The binder covered a largely aromatic patch on a BrnT family toxin, where tyrosines and phenylalanines from the target's strands lay beside a helical tryptophan and the N-terminus. Acidic side chains lined the edges. All structures and binding effects described here were computed, and none was measured.

Target sequence: MEITFDPAKDATNKRKHGCSLADAARFDWDTLIYEVDSRFDYGETRYRGLGYIGDRLHQVGFTFEGEAFRAISLRKANRREVRAYEQGNAST

Starting minibinder, 72 residues: MNYNELNLDEALRARRQAVRDFKEVQARLRKAQREDKGGSLKHEIQDLEHERMFLFVEYQKFMQRLKKLLAQ

Predicted structure:
Amino acid sequence: MEITFDPAKDATNKRKHGCSLADAARFDWDTLIYEVDSRFDYGETRYRGLGYIGDRLHQVGFTFEGEAFRAISLRKANRREVRAYEQGNAST
Amino acid sequence: MNYNELNLDEALRARRQAVRDFKEVQARLRKAQREDKGGSLKHEIQDLEHERMFLFVEYQKFMQRLKKLLAQ
């Protein structure tokens, strides 16, 4: 039950977002909410999640490869996502 | 479940159970994927994938609790 990533996608993620996909291992998993990403037929199930790494909310795109959680993208959440997270999380 | 209320023994047992359940779900998922013909098992596969994700997140929460307990 590992967290993995593609080194090439990690390099792209660092350029675009300034953070490493390796940081997905640092999620506060108690804070994570996620949904299936059904916008396209990817040929596999893809997920989008929001959760805290340190004191900052992050958005993660991911899938499973076998038993591994494979991180595809990771970035700090924007203000809209933070507001939606706080509103949705508070209602539970 | 309130993971912050688990004692060490409870957290260890819960982690072991989550690992067993995850491996069982993964095995059932692999079997269903091999036997799927033209999407005949699509809903079963989706259900197993959702269960796998749930168990993975539970495992991570138990790991976090164990780290806190062992740091005390």

The binder's second helix made most of the contacts, running from target T45 across Y34 and F64 to W29 and D30. Its first helix reached target M1, F64 and E67. Each candidate was made from the running best, initially the starting design, and compared with it. Residues belong to the binder unless labelled as the target's.

## Candidate 1: F56->M

F56, on the second helix, nestled among target M1, I3, W29, F64 and F69. Methionine was predicted to impair binding greatly. No reliable binding pose emerged, suggesting that a flexible chain, though hydrophobic, could not replace a broad ring in this pocket.

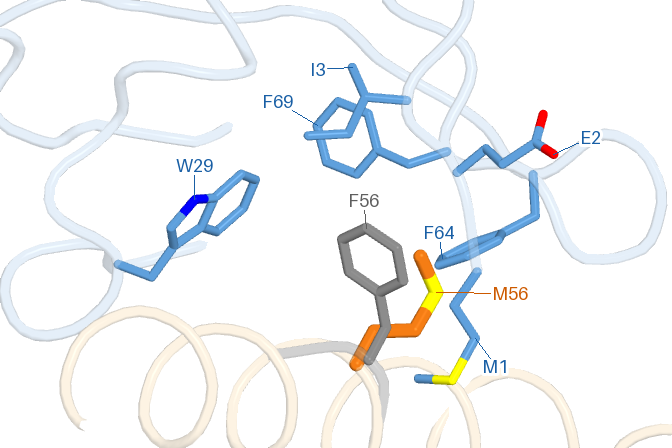
F56->M on the earlier pose near target M1, W29, F64 and F69, with the old side chain gray, the new one orange and target residues blue. Throughout, dashed lines are the polar contacts of just the one model drawn; a bond that most other predictions lack is treated as absent in the text.

## Candidate 2: K61->L

K61, further along that helix, lay against target W29 and D30. With leucine, the modelled interaction got far weaker, and the binder could not be placed with certainty. Lysine probably suited this spot by offering a hydrocarbon stem to the tryptophan and a positive tip near the aspartate.

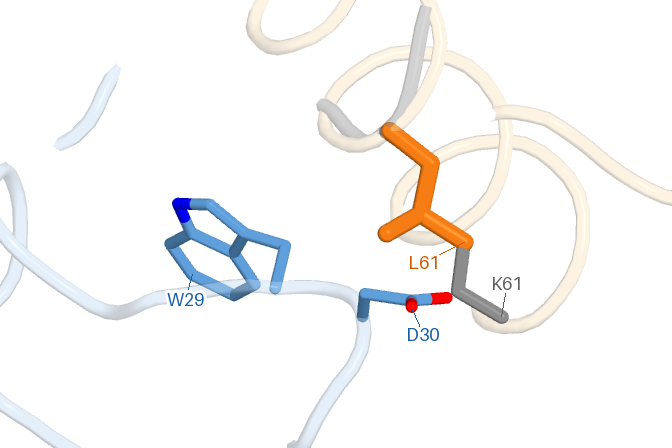
K61->L on the earlier pose, beside target W29 and D30.

## Candidate 3: R52->Y/F54->M

In the middle of the second helix, R52 rested on target F64, while F54 only grazed target Y34. This candidate was expected to be a much weaker binder. Without a dependable pose, neither substitution could be singled out as the cause.

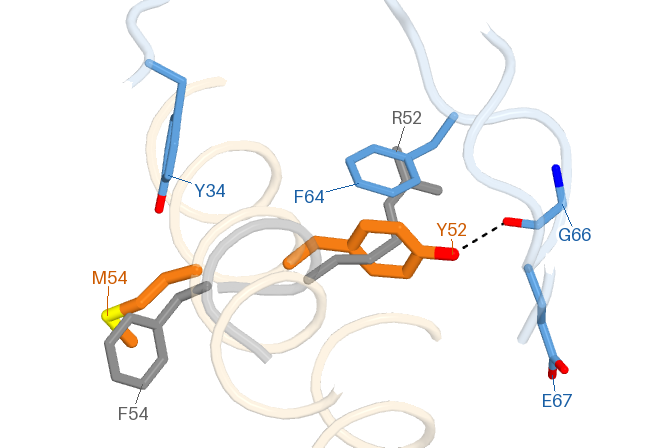
R52->Y/F54->M with target Y34, F64, G66 and E67.

## Candidate 4: R30->K/E49->R/R52->A/Q60->I

R30, on the first helix, brushed target G66, and E49 hydrogen-bonded to target T45. R52 and Q60 lay on target F64 and W29, respectively. Together, the substitutions were predicted to impair binding severely.

R49 still bonded to target T45 and I60 still met target W29, but A52 hardly reached target F64. F56 also lost target I3, and K61 lost target D30. Looser central packing may have outweighed R49's added contacts with target V36 and Y47.

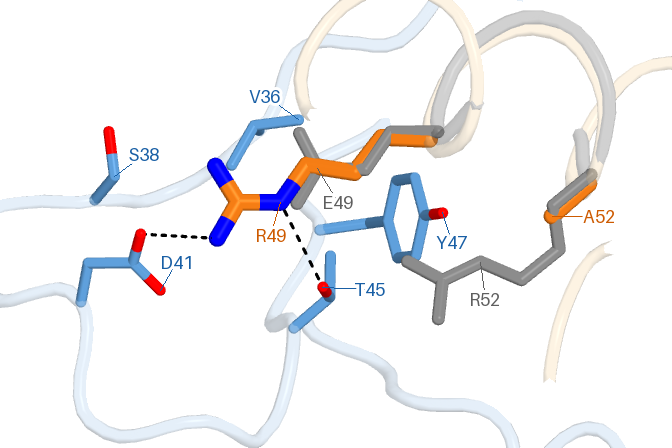
E49->R/R52->A near target V36, T45 and Y47, with the old binder overlaid on the new pose.

## Candidate 5: K23->L/E49->D/R52->K/M53->R

K23, on the first helix, formed a salt bridge with target E67, and E49 bonded to target T45. R52 touched target F64, while M53 sat against target Y34, F62 and F64. The modelled interaction got weaker.

The binder adopted another pose, with L23 against target Y85 and G88, K52 skimming target D30 and T31, and D49 and R53 lacking stable partners. Losing the salt bridge while pointing a charge into the aromatic patch plausibly disfavored the original arrangement.

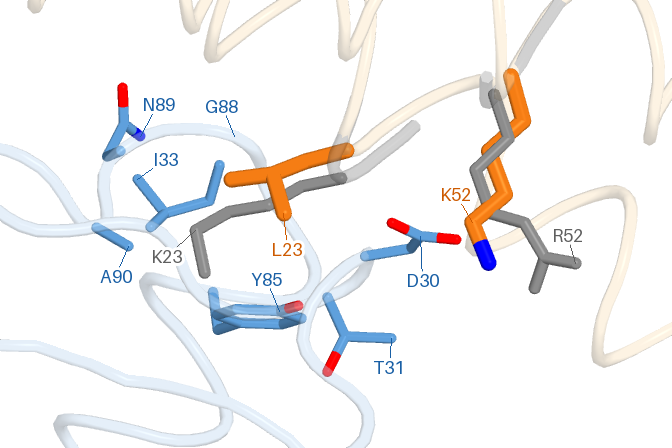
K23->L/R52->K near target D30, T31, Y85 and G88, with the old binder overlaid on the new pose.

## Candidate 6: K23->D/Q60->A

K23 paired with target E67, and Q60 leaned on target W29. The predicted effect was probably to impair binding. A60 kept the tryptophan contact and Q64 gained a hydrogen bond to target D30, but D23 put a negative charge near target E67, likely turning attraction into repulsion.

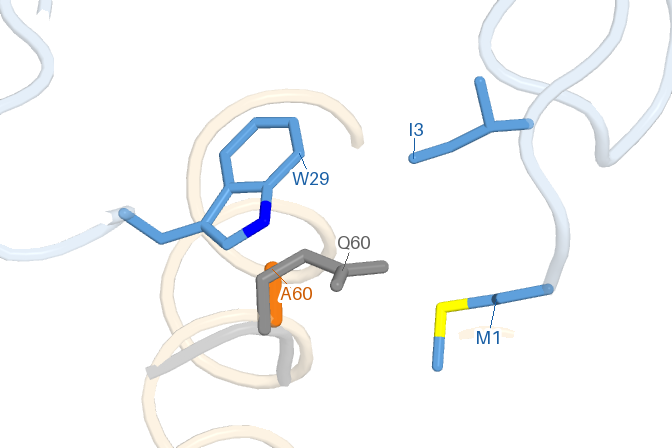
Q60->A with target M1, I3 and W29.

## Candidate 7: M53->F

M53 faced the rings of target Y34, F62 and F64. Phenylalanine left predicted binding about the same. F53 met target L32, Y34 and F64, while E49 moved its hydrogen bond from target T45 to Y47 and F56 lost target M1. The ring apparently rearranged contacts without net benefit.

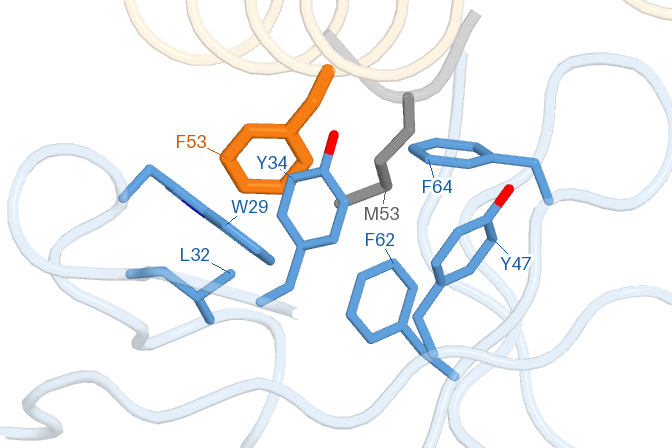
M53->F among target L32, Y34, Y47, F62 and F64.

## Candidate 8: V19->F/L55->Q/Q60->E/K61->G

V19 and L55, on different helices, lightly touched target M1. Q60 and K61 both met target W29, with K61 also reaching target D30. A far weaker binder was expected, and no trustworthy pose was found. Removing lysine and adding an acid near target D30 may have hurt, as may glycine's tendency to destabilize helices.

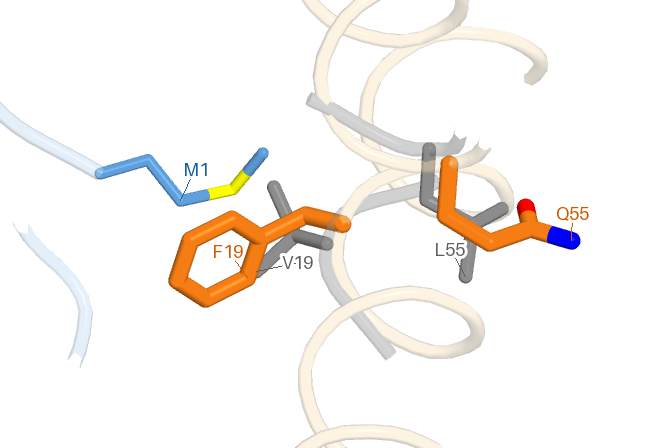
V19->F/L55->Q on the earlier pose, beside target M1.

## Candidate 9: R30->Y/Q64->V

R30 just reached target G66, while Q64, late in the second helix, lay against target W29 and hydrogen-bonded to its backbone. The modelled interaction was essentially unchanged in strength.

Y30 stayed peripheral and V64 made no lasting contact. E49 exchanged its bond to target T45 for bonds with target Y34 and Y47. Either Q64 contributed little here or the other changes compensated.

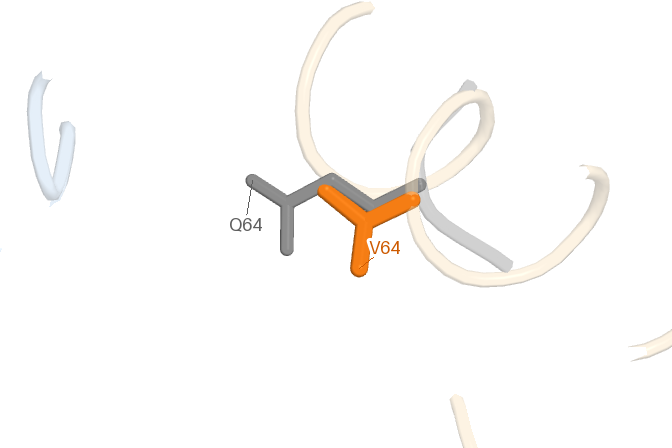
Q64->V with the old binder overlaid on the new pose and no target residue close enough to draw.

## Candidate 10: Y3->K/K61->H

Y3, in the N-terminal loop, grazed target D30, and K61 lay along target W29 and D30. The pair was predicted to impair binding sharply, leaving no credible pose. Given K61->L, position 61 was the likelier cause: histidine is shorter than lysine and mostly uncharged at neutral pH.

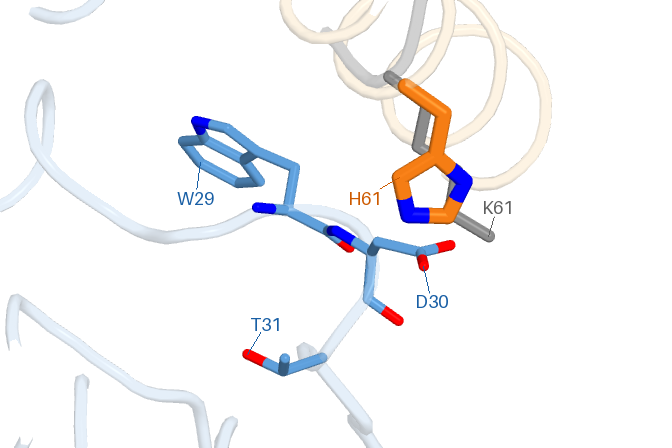
K61->H on the earlier pose, near target W29, D30 and T31.

## Candidate 11: F22->L/K23->I/R30->N/F56->D

On the first helix, F22 touched target M1, F64 and E67, K23 paired with target E67, and R30 skimmed target G66. F56 filled the hydrophobic pocket. The modelled interaction became much weaker, with no settled pose. Burying aspartate among nonpolar side chains was probably costly, though the other substitutions may have contributed.

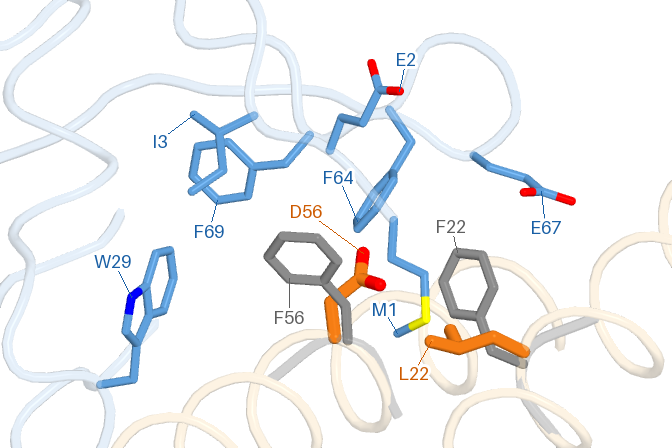
F22->L/F56->D on the earlier pose, with target M1, W29, F64, E67 and F69.

## Candidate 12: R30->Q/F56->V

R30 sat at the fringe by target G66, whereas F56 reached in toward target I3, W29 and F69. This candidate was expected to be a far weaker binder, and its placement was uncertain. Valine was probably too short for the pocket, consistent with a need for the ring.

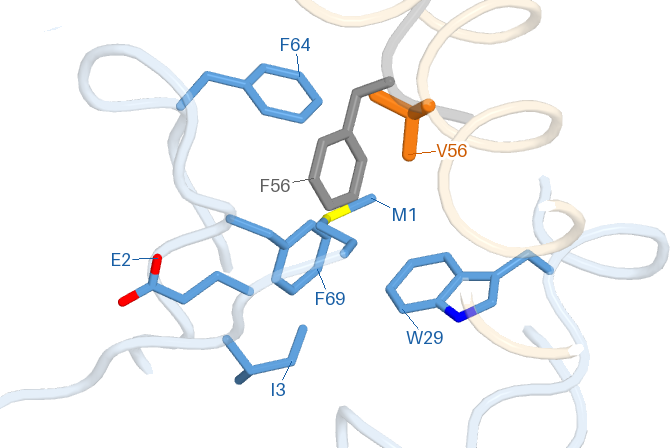
F56->V among target M1, I3, W29, F64 and F69.

## Candidate 13: M53->A

M53 pressed its long side chain against target Y34, F62 and F64. Alanine was predicted to improve binding greatly, and this candidate became the running best.

A53 still met target Y34 and F64, and touched target Y47 instead of F62. Since methionine and phenylalanine had fared alike, both may have been too bulky. A methyl group plausibly let the helix seat more comfortably on the strands, and alanine also favors helix formation.

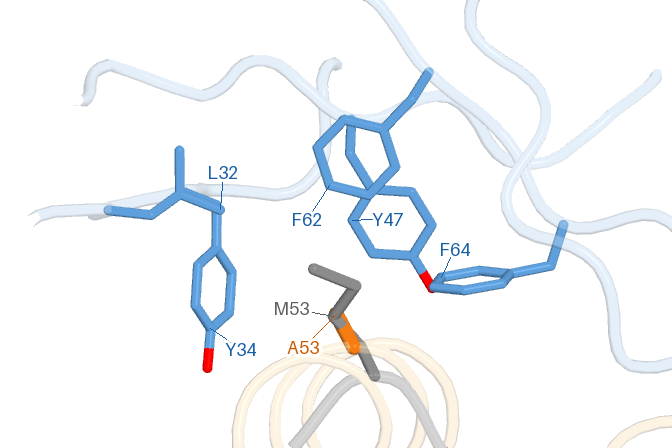
M53->A among target L32, Y34, Y47, F62 and F64.

## Candidate 14: R16->D/H43->K

Neither R16, on the first helix, nor H43, on the second, had a consistent target partner. The modelled interaction got stronger, and both substitutions joined A53 in the running best.

The new residues made no stable target contact either. F56 gained target E2, and Q26 traded a hydrogen bond to the backbone of target G66 for packing against it. F22 lost target F64, and K23 lost packing against target E67 while keeping the salt bridge. These shifts did not clearly explain the gain.

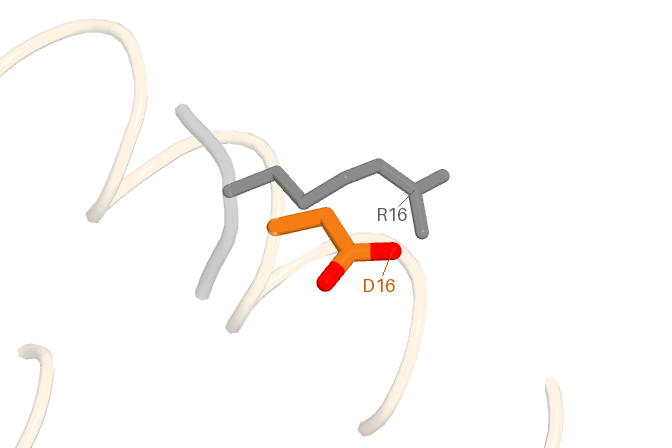
R16->D, with no target residue near enough to draw.

## Candidate 15: F22->R/Y59->V

F22 now rested on target M1 and E67, and Y59, on the second helix, also met target M1. Predicted binding hardly changed, so the running best stayed.

R22 formed salt bridges with target E2 and E67, but K23 lost its own bridge, and neither V59 nor V19 held on to target M1. The new charge pairs may have roughly offset those losses.

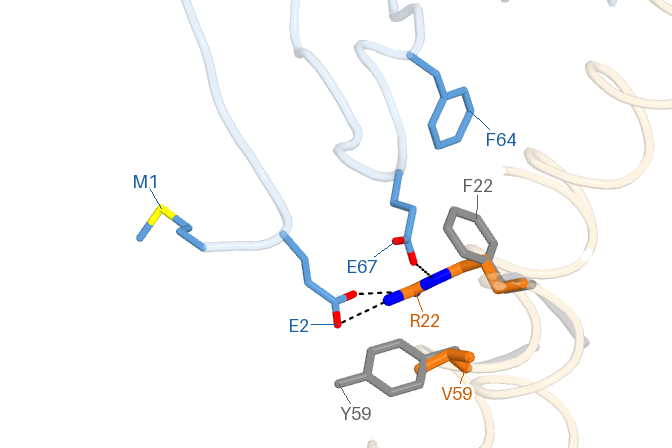
F22->R/Y59->V with target M1, E2, F64 and E67.

## Candidate 16: H50->Y/Y59->I/K61->Y/Q64->V

Along the second helix, H50 touched target V36, Y59 target M1, and K61 target W29 and D30. Q64 by now hydrogen-bonded to target D28, D30 and the W29 backbone. The combination was predicted to impair binding heavily.

Y50 spread over target Y34, E35 and V36, and I59 kept target M1. However, Y61 retained only target D30, and V64 disengaged. Losing the charge and hydrogen bonds at this acidic edge was the likeliest explanation.

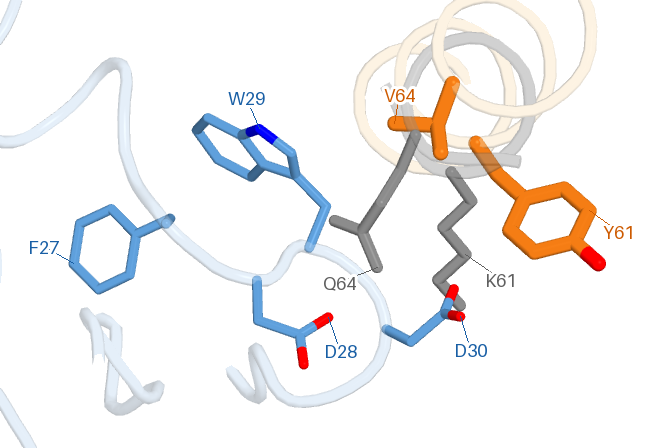
K61->Y/Q64->V beside target F27, D28, W29 and D30.

## Candidate 17: M1->Q/K43->H/H50->A/F62->I

H50 lay against target V36, whereas the binder's own M1, K43 and F62 had no persistent target contacts. K43->H restored the starting residue. This candidate was expected to be a stronger binder and became the running best.

A50 only brushed target Y34 and Y47, and the other new residues stayed off the interface. Q64 gained packing against target W29, while V19 lost target M1. Less bulk at position 50, a helical turn from A53, may have helped, but no candidate isolated it.

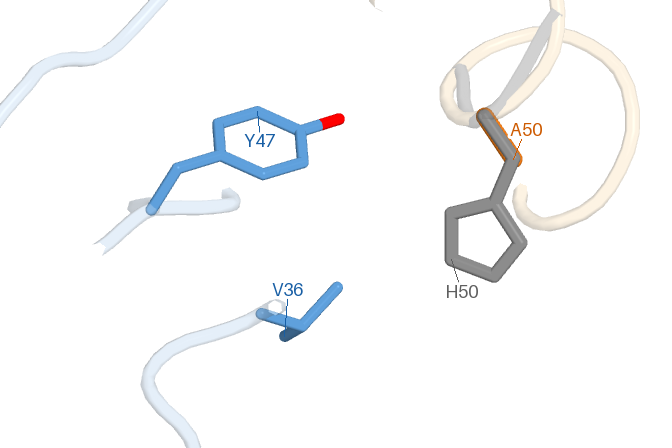
H50->A near target V36 and Y47.

## The overall best

Candidate 17 was the overall best and was expected to be a far stronger binder than the starting design. It carried M1->Q/R16->D/H50->A/M53->A/F62->I, and its interface was predicted with confidence.

Final sequence: QNYNELNLDEALRARDQAVRDFKEVQARLRKAQREDKGGSLKHEIQDLEAERAFLFVEYQKIMQRLKKLLAQ

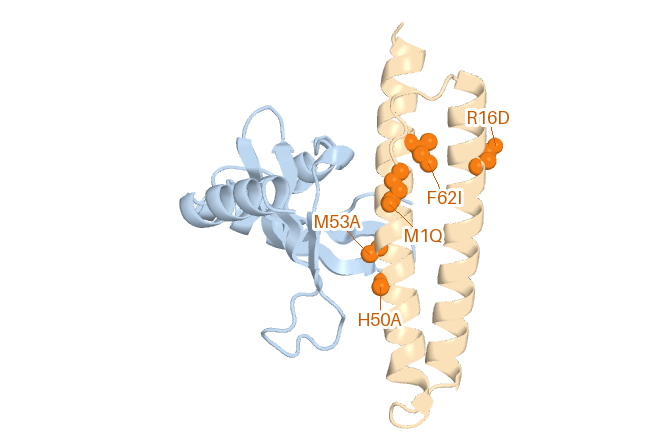
The final complex, with the target pale blue, the binder pale orange and side chains that differ from the start as orange spheres.

## What this target wants from a binder

The predictions favored a helix anchored by phenylalanine at position 56, in the pocket formed by target M1, I3, W29, F64 and F69, and by lysine at 61, against target W29 and D30. Every candidate that replaced either was predicted to bind far more weakly. Facing target Y34, Y47 and F64, they favored alanine at 53, with more tentative support for a small residue at 50.

Around this core, the favored design placed K23 by target E67, E49 by target T45 and Y47, R52 on target F64, and Q64 by target D28, W29 and D30. These positions were only changed in combinations, so their individual worth remained uncertain, although every replacement of K23 or R52 came with weaker or probably weaker predicted binding. Positions 22, 30, 59 and 64 each tolerated a substitution as part of a pair.

The predictions argued against losing the ring at 56 or the lysine at 61, against bulk at 53, and probably against a negative charge beside target E67.